The target is a bacterial flagellin N-terminal domain-containing protein.

Target sequence: MDFFDEILTYTYLKSSSLSLLLDSVQQQAPAITQKSGKQMMAEALTGRIRSDSSMLRQGAKNATEASNIAGIVANSSSAILTNLNQMLALAQEVKADSTKAAADAPKFTALAQGITSTIANSKYNNISLLDKSGWTGDSRLTINGGGNSASLKIQVGYDNSTFTLNDMSYLNSLSSVDLSSPTLDLNALISNLSTNITTATIIYNGNSALSTAYAGESAFLVKQADILTKAAKDAMPSEEDPLLRDLGSIISTTS

Starting binder sequence: MTKAEKLELIRELAKQYKDEDAKELAQIFIETVENAPDSEPLDSLIDYFIEALEVNKNAKPSQRKTALRLFASIIEQAIYVIIQSQ

Structure prediction before any mutation:
Amino acid sequence: MDFFDEILTYTYLKSSSLSLLLDSVQQQAPAITQKSGKQMMAEALTGRIRSDSSMLRQGAKNATEASNIAGIVANSSSAILTNLNQMLALAQEVKADSTKAAADAPKFTALAQGITSTIANSKYNNISLLDKSGWTGDSRLTINGGGNSASLKIQVGYDNSTFTLNDMSYLNSLSSVDLSSPTLDLNALISNLSTNITTATIIYNGNSALSTAYAGESAFLVKQADILTKAAKDAMPSEEDPLLRDLGSIISTTS
Amino acid sequence: MTKAEKLELIRELAKQYKDEDAKELAQIFIETVENAPDSEPLDSLIDYFIEALEVNKNAKPSQRKTALRLFASIIEQAIYVIIQSQ
Repeated sequence: MDFFDEILTYTYLKSSSLSLLLDSVQQQAPAITQKSGKQMMAEALTGRIRSDSSMLRQGAKNATEASNIAGIVANSSSAILTNLNQMLALAQEVKADSTKAAADAPKFTALAQGITSTIANSKYNNISLLDKSGWTGDSRLTINGGGNSASLKIQVGYDNSTFTLNDMSYLNSLSSVDLSSPTLDLNALISNLSTNITTATIIYNGNSALSTAYAGESAFLVKQADILTKAAKDAMPSEEDPLLRDLGSIISTTS
Repeated sequence: MTKAEKLELIRELAKQYKDEDAKELAQIFIETVENAPDSEPLDSLIDYFIEALEVNKNAKPSQRKTALRLFASIIEQAIYVIIQSQ
């Protein structure tokens, strides 16, 4: 066995061991028979590394998109919280001094209409982010049990991440509240506003953190893709024509 | 750094991993390159494997497949470079 045959045998054994490890990571792969021919192995390896780099860069774009979606939800939730806190203050003022109801009622209604408008306008690429009525029929979304949340699958390279959208359209009923109404249960309203503030705060904090986390995931995937790009480019011995060089070398060495 | 010093760094970085598949891929990389003829492309791939280990030492469980695939891809490219050098 000459030196070239020994190196080729050693390389195929290493490639087979590596293929088995890749199968354990991918959970499933077709049986791959080793082929004679240095060219076929070189082409498969080169094609795989370029495909991996491209997939990681697409994953980074997907993670950036998820970060942007979470950012919109956080900004909308922050705006909703501002209005809810002002509405709570107005309701508490009227409770303490009922003579202020006539002046405070139109302020309360305008703030509630601002919440309704924020919910209606919270969209990304025609995905309704805060209003569950927009989720039916969107193939990008899976409506979760109960119908008050939906899942968006984010493919981030070889991994998947689930992004959850939470409905806030139940706040739209606040636009129907008349703070000057003599039949208004003001204590129930104040309790409802306090609960809604707690819920919106959870959504705000969660999506602010998710926006940062997805931005970090995007940066992570870019680093991975950059390493692969360098490995593919700098490690090649020649860029003239690796295919023709391999064909000529293989053919010319027949004994 | 010399090739021997770089391979020792890979051994030390791999020890920081709890993931047995990551440790095995690092060992496969060392065995692939340690007795291969030196070349500038191969030396670059050794540097890139070190960088991959450093970038991924704090990879989250949701990043595990991406990290292991990166290690495997660099090993595959090292095999390609060794074959092409003959």

All structures and binding outcomes here are computer predictions rather than measurements.

## Design 1

Is binding impaired by Asp21Glu/Gln84Glu? No, it is predicted to be preserved. In the binder's helix 2, Asp21 has no stable contact, while Glu21 reaches the target's Phe4 but approaches the like-charged Asp2. In helix 4, Gln84 rests against the target's Pro237, which Glu84 only grazes. These small changes may cancel, and the starting binder remains the baseline.

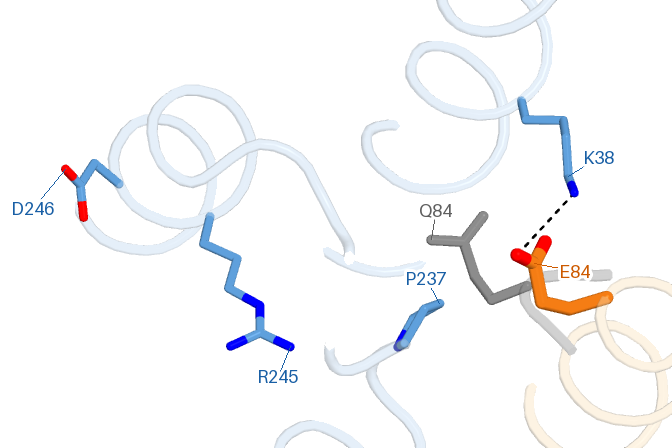
Gln84Glu near the target's Lys38 and Pro237, with the old side chain gray, the new one orange and target residues blue. The close-ups each come from a single predicted structure, whose polar contacts are dashed; some don't hold up in repeat predictions, and the text doesn't count them.

## Design 2

Does Glu31Lys/Tyr80Leu damage the interface? No, it likely benefits binding. Position 31 in helix 2 makes no lasting contact with either charge. In helix 4, Tyr80 lies against the target's Ala42 and Leu45, whereas Leu80 meets Ala42 and Met236. The binder shifts, bringing its Val55 onto the target's Lys223 and Ile227. The smaller leucine may suit this nonpolar patch, though neither mutation is tested alone. Both enter the baseline.

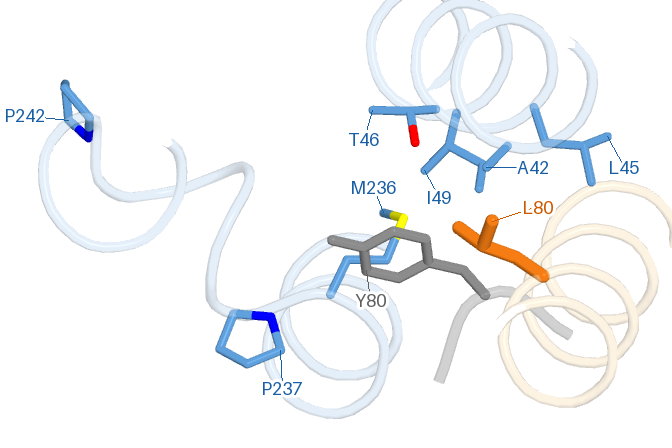
Tyr80Leu with the target's Ala42, Leu45 and Met236.

## Design 3

Would Glu24Ser/Arg69Leu/Ile74Val make binding worse or better? Far worse, in the prediction, with no reliable binding pose. In the baseline, the binder's Arg69 in helix 4 forms a salt bridge with the target's Asp52 and leans on Tyr158. Leucine cannot make that bridge, but the blame is uncertain: the binder's Glu24 and Ile74 only brush the target, yet could matter for the binder's own fold. The baseline stands.

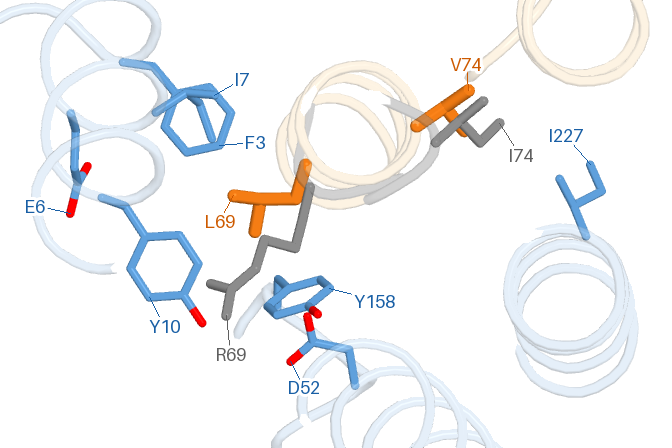
Arg69Leu/Ile74Val with the target's Asp52, Tyr158 and Ile227.

## Design 4

After Ile74Asp/Leu80His/Ile83Val, how well does the binder bind? Probably far less well, and no dependable pose emerges. All three sit in helix 4. The binder's Leu80 contacts the target's Ala42 and Met236, Ile83 contacts Lys38 and Met41, and Ile74 skims Ile227. Replacing nonpolar side chains with charged, polar or shorter ones plausibly undermines packing, within the binder or against the target. None is kept.

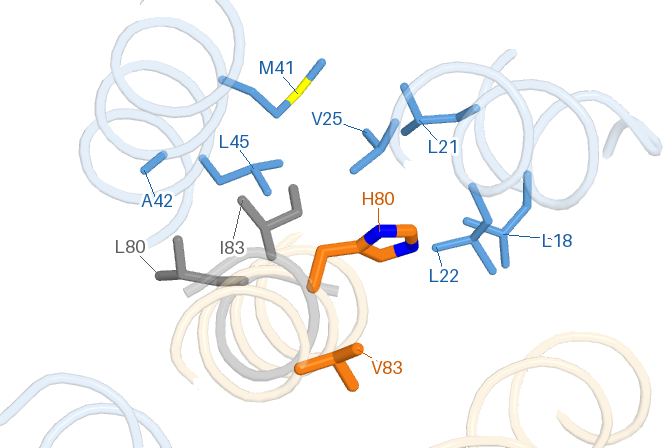
Leu80His/Ile83Val, laid onto the baseline's pose, with the target's Met41, Ala42 and Leu45.

## Design 5

Does Leu70Trp sacrifice binding strength? Yes, predicted strength falls sharply. The binder's Leu70, in helix 4, fits against Gln224, Ile227 and Leu228 on a target helix. With tryptophan, no convincing pose is found, which suggests that the site has no room for so large a ring. Leu70 stays.

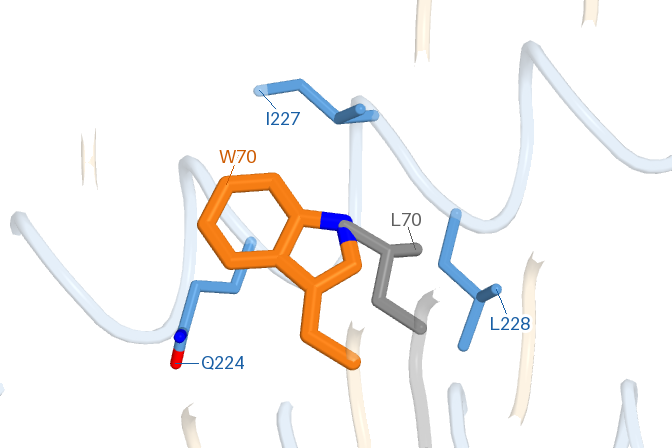
Leu70Trp with the target's Gln224, Ile227 and Leu228.

## Design 6

Is binding impaired by Leu70Asn/Ser73Thr/Gln77Leu? No, it is expected to be preserved. Along the binder's helix 4, Asn70 gives up the target's Ile227 but hydrogen bonds to Gln224. Thr73 trades serine's hydrogen bond to the target's Asp52 for packing on Ile49 and Leu228. Leu77 loses glutamine's hydrogen bond to the target's Ala232 backbone and adds Leu45 and Ala235. The pose shifts, gains and losses appear to balance, and the baseline is unchanged.

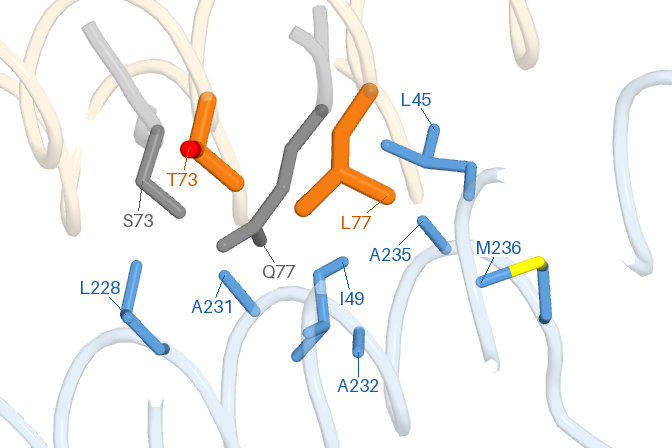
Ser73Thr/Gln77Leu with the target's Leu45, Ile49, Leu228, Ala232 and Ala235.

## Design 7

Does Glu24Lys/Val55Gly/Leu68Ile damage the interface? Yes, binding likely suffers badly. The binder's Val55, in helix 3, covers the target's Lys223 and Ile227. Glycine abandons both and also tends to destabilize helices, making it a plausible culprit. Lys24 reaches the target's Tyr10, and position 68 still has no regular partner. Helix 2 gains contacts while helix 4 loses some, including the hydrogen bond from Ser73 to the target's Asp52. The mutations are dropped.

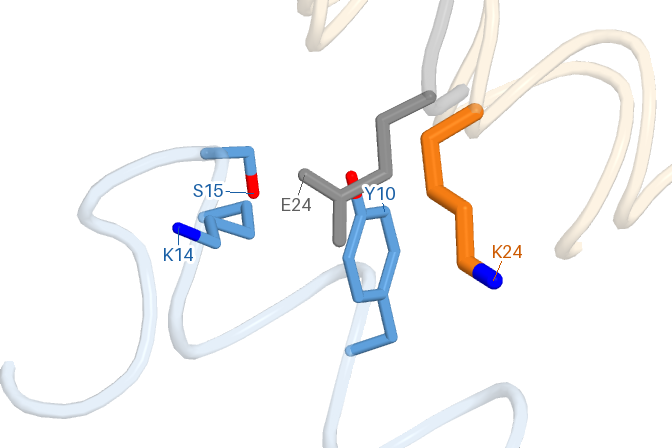
Glu24Lys with the target's Tyr10, Lys14 and Ser15.

## Design 8

Would Arg64Tyr/Thr66Leu make binding worse or better? Much worse, as modelled. Early in helix 4, the binder's Thr66 hydrogen bonds to the target's Asp159 and the backbone of Tyr158, and touches Phe220. Leu66 instead packs against the target's Leu56, Tyr158 and Phe220, while Tyr64 loses arginine's faint contact with Asp159. The pose moves and other helix 4 contacts disappear. Leucine may be too long here, but Tyr64 could equally be responsible. Neither is kept.

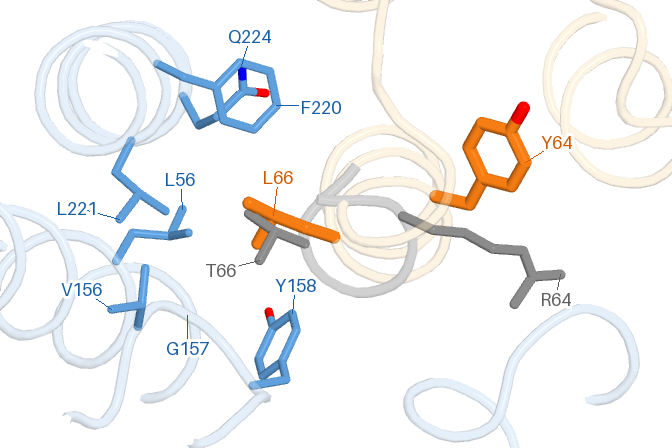
Arg64Tyr/Thr66Leu with the target's Leu56, Tyr158 and Phe220.

## Design 9

After Gln77Leu alone, how well does the binder bind? Probably better than before. The binder's Gln77 places a polar amide among the target's Ile49, Ala231 and Ala232. Leucine keeps these neighbors and, as the pose adjusts, adds Ala235 and Met236. Filling this hydrophobic hollow seems worth more than the lost backbone hydrogen bond. The result also suggests that Leu70Asn/Ser73Thr offset this benefit in design 6. Leu77 joins the baseline.

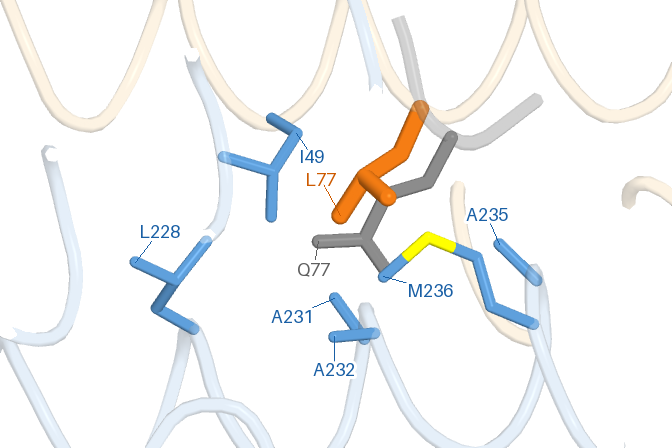
Gln77Leu with the target's Ile49, Ala231, Ala232, Ala235 and Met236.

## Design 10

Does Glu24Phe sacrifice binding strength? No, computed strength is preserved. The binder's Glu24 has no consistent partner in the baseline, while Phe24 settles on the target's Thr11 and Ser15. The pose shifts, and the binder's Glu76 loses Thr11. These small polar residues probably offer an aromatic ring little reward. Glu24 stays.

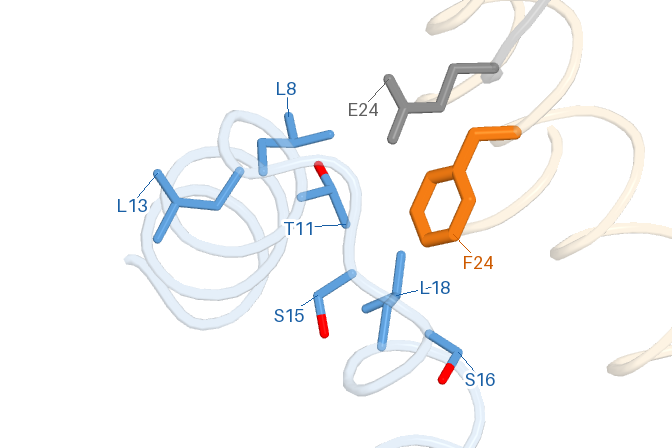
Glu24Phe with the target's Thr11 and Ser15.

## Design 11

Is binding impaired by Tyr48His/Arg69Leu/Ile83Leu? No, it is predicted to hold. In helix 3, the binder's His48 retains tyrosine's hydrogen bond to the target's Asp234. Leu83 stays on the target's Lys38 but exchanges Met41 for Ser24. Leu69 still lies against the target's Asp52 and Tyr158, losing the salt bridge but also escaping the like-charged Arg48. That bridge is therefore dispensable here, so its loss may not explain design 3. The baseline remains.

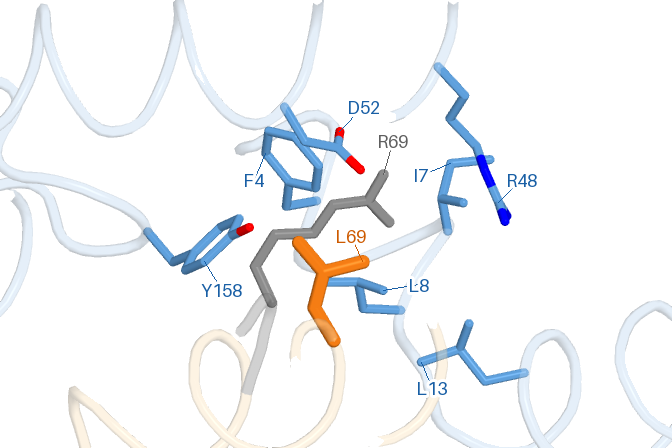
Arg69Leu with the target's Arg48, Asp52 and Tyr158.

## Design 12

Does Glu76Arg damage the interface? No, binding likely holds. The binder's Glu76, in helix 4, forms a salt bridge with the target's Arg48. Arg76 pairs with the target's Asp52 instead and adds packing on Ile49, although it sits near Arg48's positive charge. With both charges available on the target, either sign apparently finds a partner. Glu76 is retained.

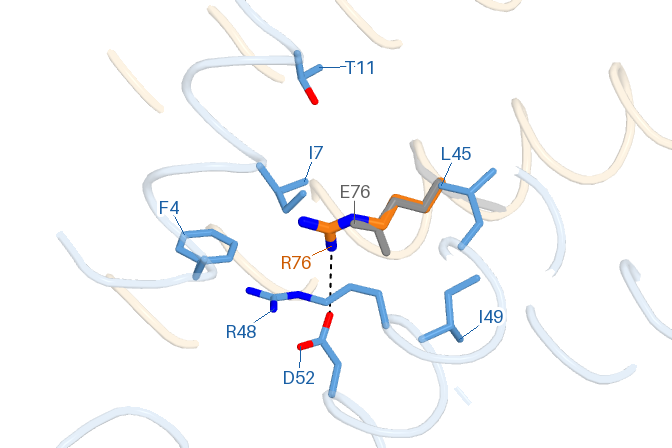
Glu76Arg with the target's Leu45, Arg48, Ile49 and Asp52.

## Design 13

Would Tyr48Asp/Thr66Val/Leu68Met make binding worse or better? Better, according to the prediction. The binder's Asp48 replaces tyrosine's hydrogen bond to the target's Asp234 with a salt bridge to Lys230, which the binder's Glu51 relinquishes. It also lies close to Asp234's like charge.

In this baseline, the binder's Thr66 simply packs against the target's Phe220 and Gln224. Valine, similar in shape but nonpolar, adds Leu56 and Tyr158, and may fit better than the longer leucine of design 8. Position 68 remains without a stable contact. The credit cannot be divided, and all three mutations enter the baseline.

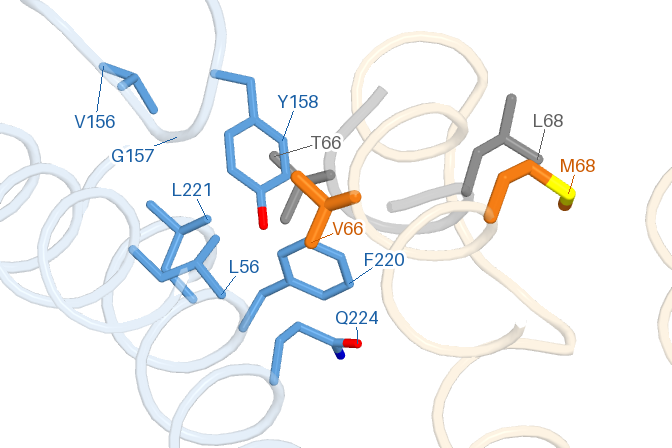
Thr66Val/Leu68Met with the target's Leu56, Tyr158, Phe220 and Gln224.

## Design 14

After Asp48Tyr/Glu51Ile/Ile82Met, how well does the binder bind? Probably about as well as before. In helix 3, Tyr48 and Ile51 give up salt bridges to the target's Lys230 and Lys223, respectively, and both pack against Ile227. In helix 4, Met82 loses isoleucine's contact with the target's Phe4. Packing and relief of the repulsion from the target's Asp234 may compensate, so neither bridge looks essential. The baseline is kept.

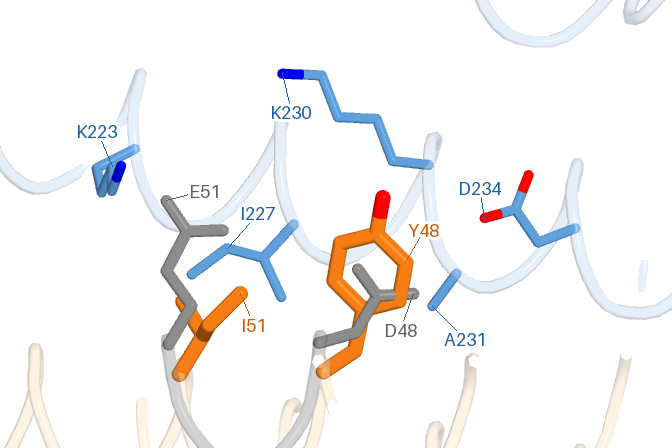
Asp48Tyr/Glu51Ile with the target's Lys223, Ile227, Lys230 and Asp234.

## What the predictions favor

Design 13 is the best overall. It carries Glu31Lys/Tyr48Asp/Thr66Val/Leu68Met/Gln77Leu/Tyr80Leu and is predicted to bind far better than the starting binder, with a confidently modelled interface.

Final binder sequence: MTKAEKLELIRELAKQYKDEDAKELAQIFIKTVENAPDSEPLDSLIDDFIEALEVNKNAKPSQRKVAMRLFASIIELAILVIIQSQ

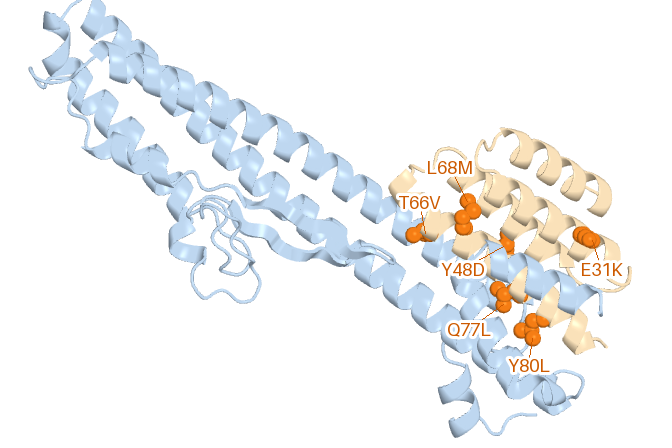
The final complex, with the target pale blue, the binder pale orange and side chains that differ from the start as orange spheres.

The predictions favor modestly sized nonpolar side chains along the binder's helix 4. The clearest case is Leu77, set among the target's Leu45, Ile49, Ala231, Ala232 and Ala235. The binder's Leu70 covers the target's Ile227 and Leu228. Leu80, against the target's Ala42 and Leu45, and Val66, against Leu56, Tyr158 and Phe220, fit the same pattern, though each arrives with other mutations. From helix 3, the binder's Val55 covers the target's Lys223 and Ile227.

Charge is more negotiable. The binder's Asp48, Glu51, Arg69 and Glu76 pair with the target's Lys230, Lys223, Asp52 and Arg48, respectively, yet each is replaced in some design with little predicted change.

The predictions argue most directly against a bulky ring at binder position 70. Glycine at 55, leucine at 66, histidine at 80 and valine or aspartate at 74 also deserve caution, although each appears only in a combination that fares badly.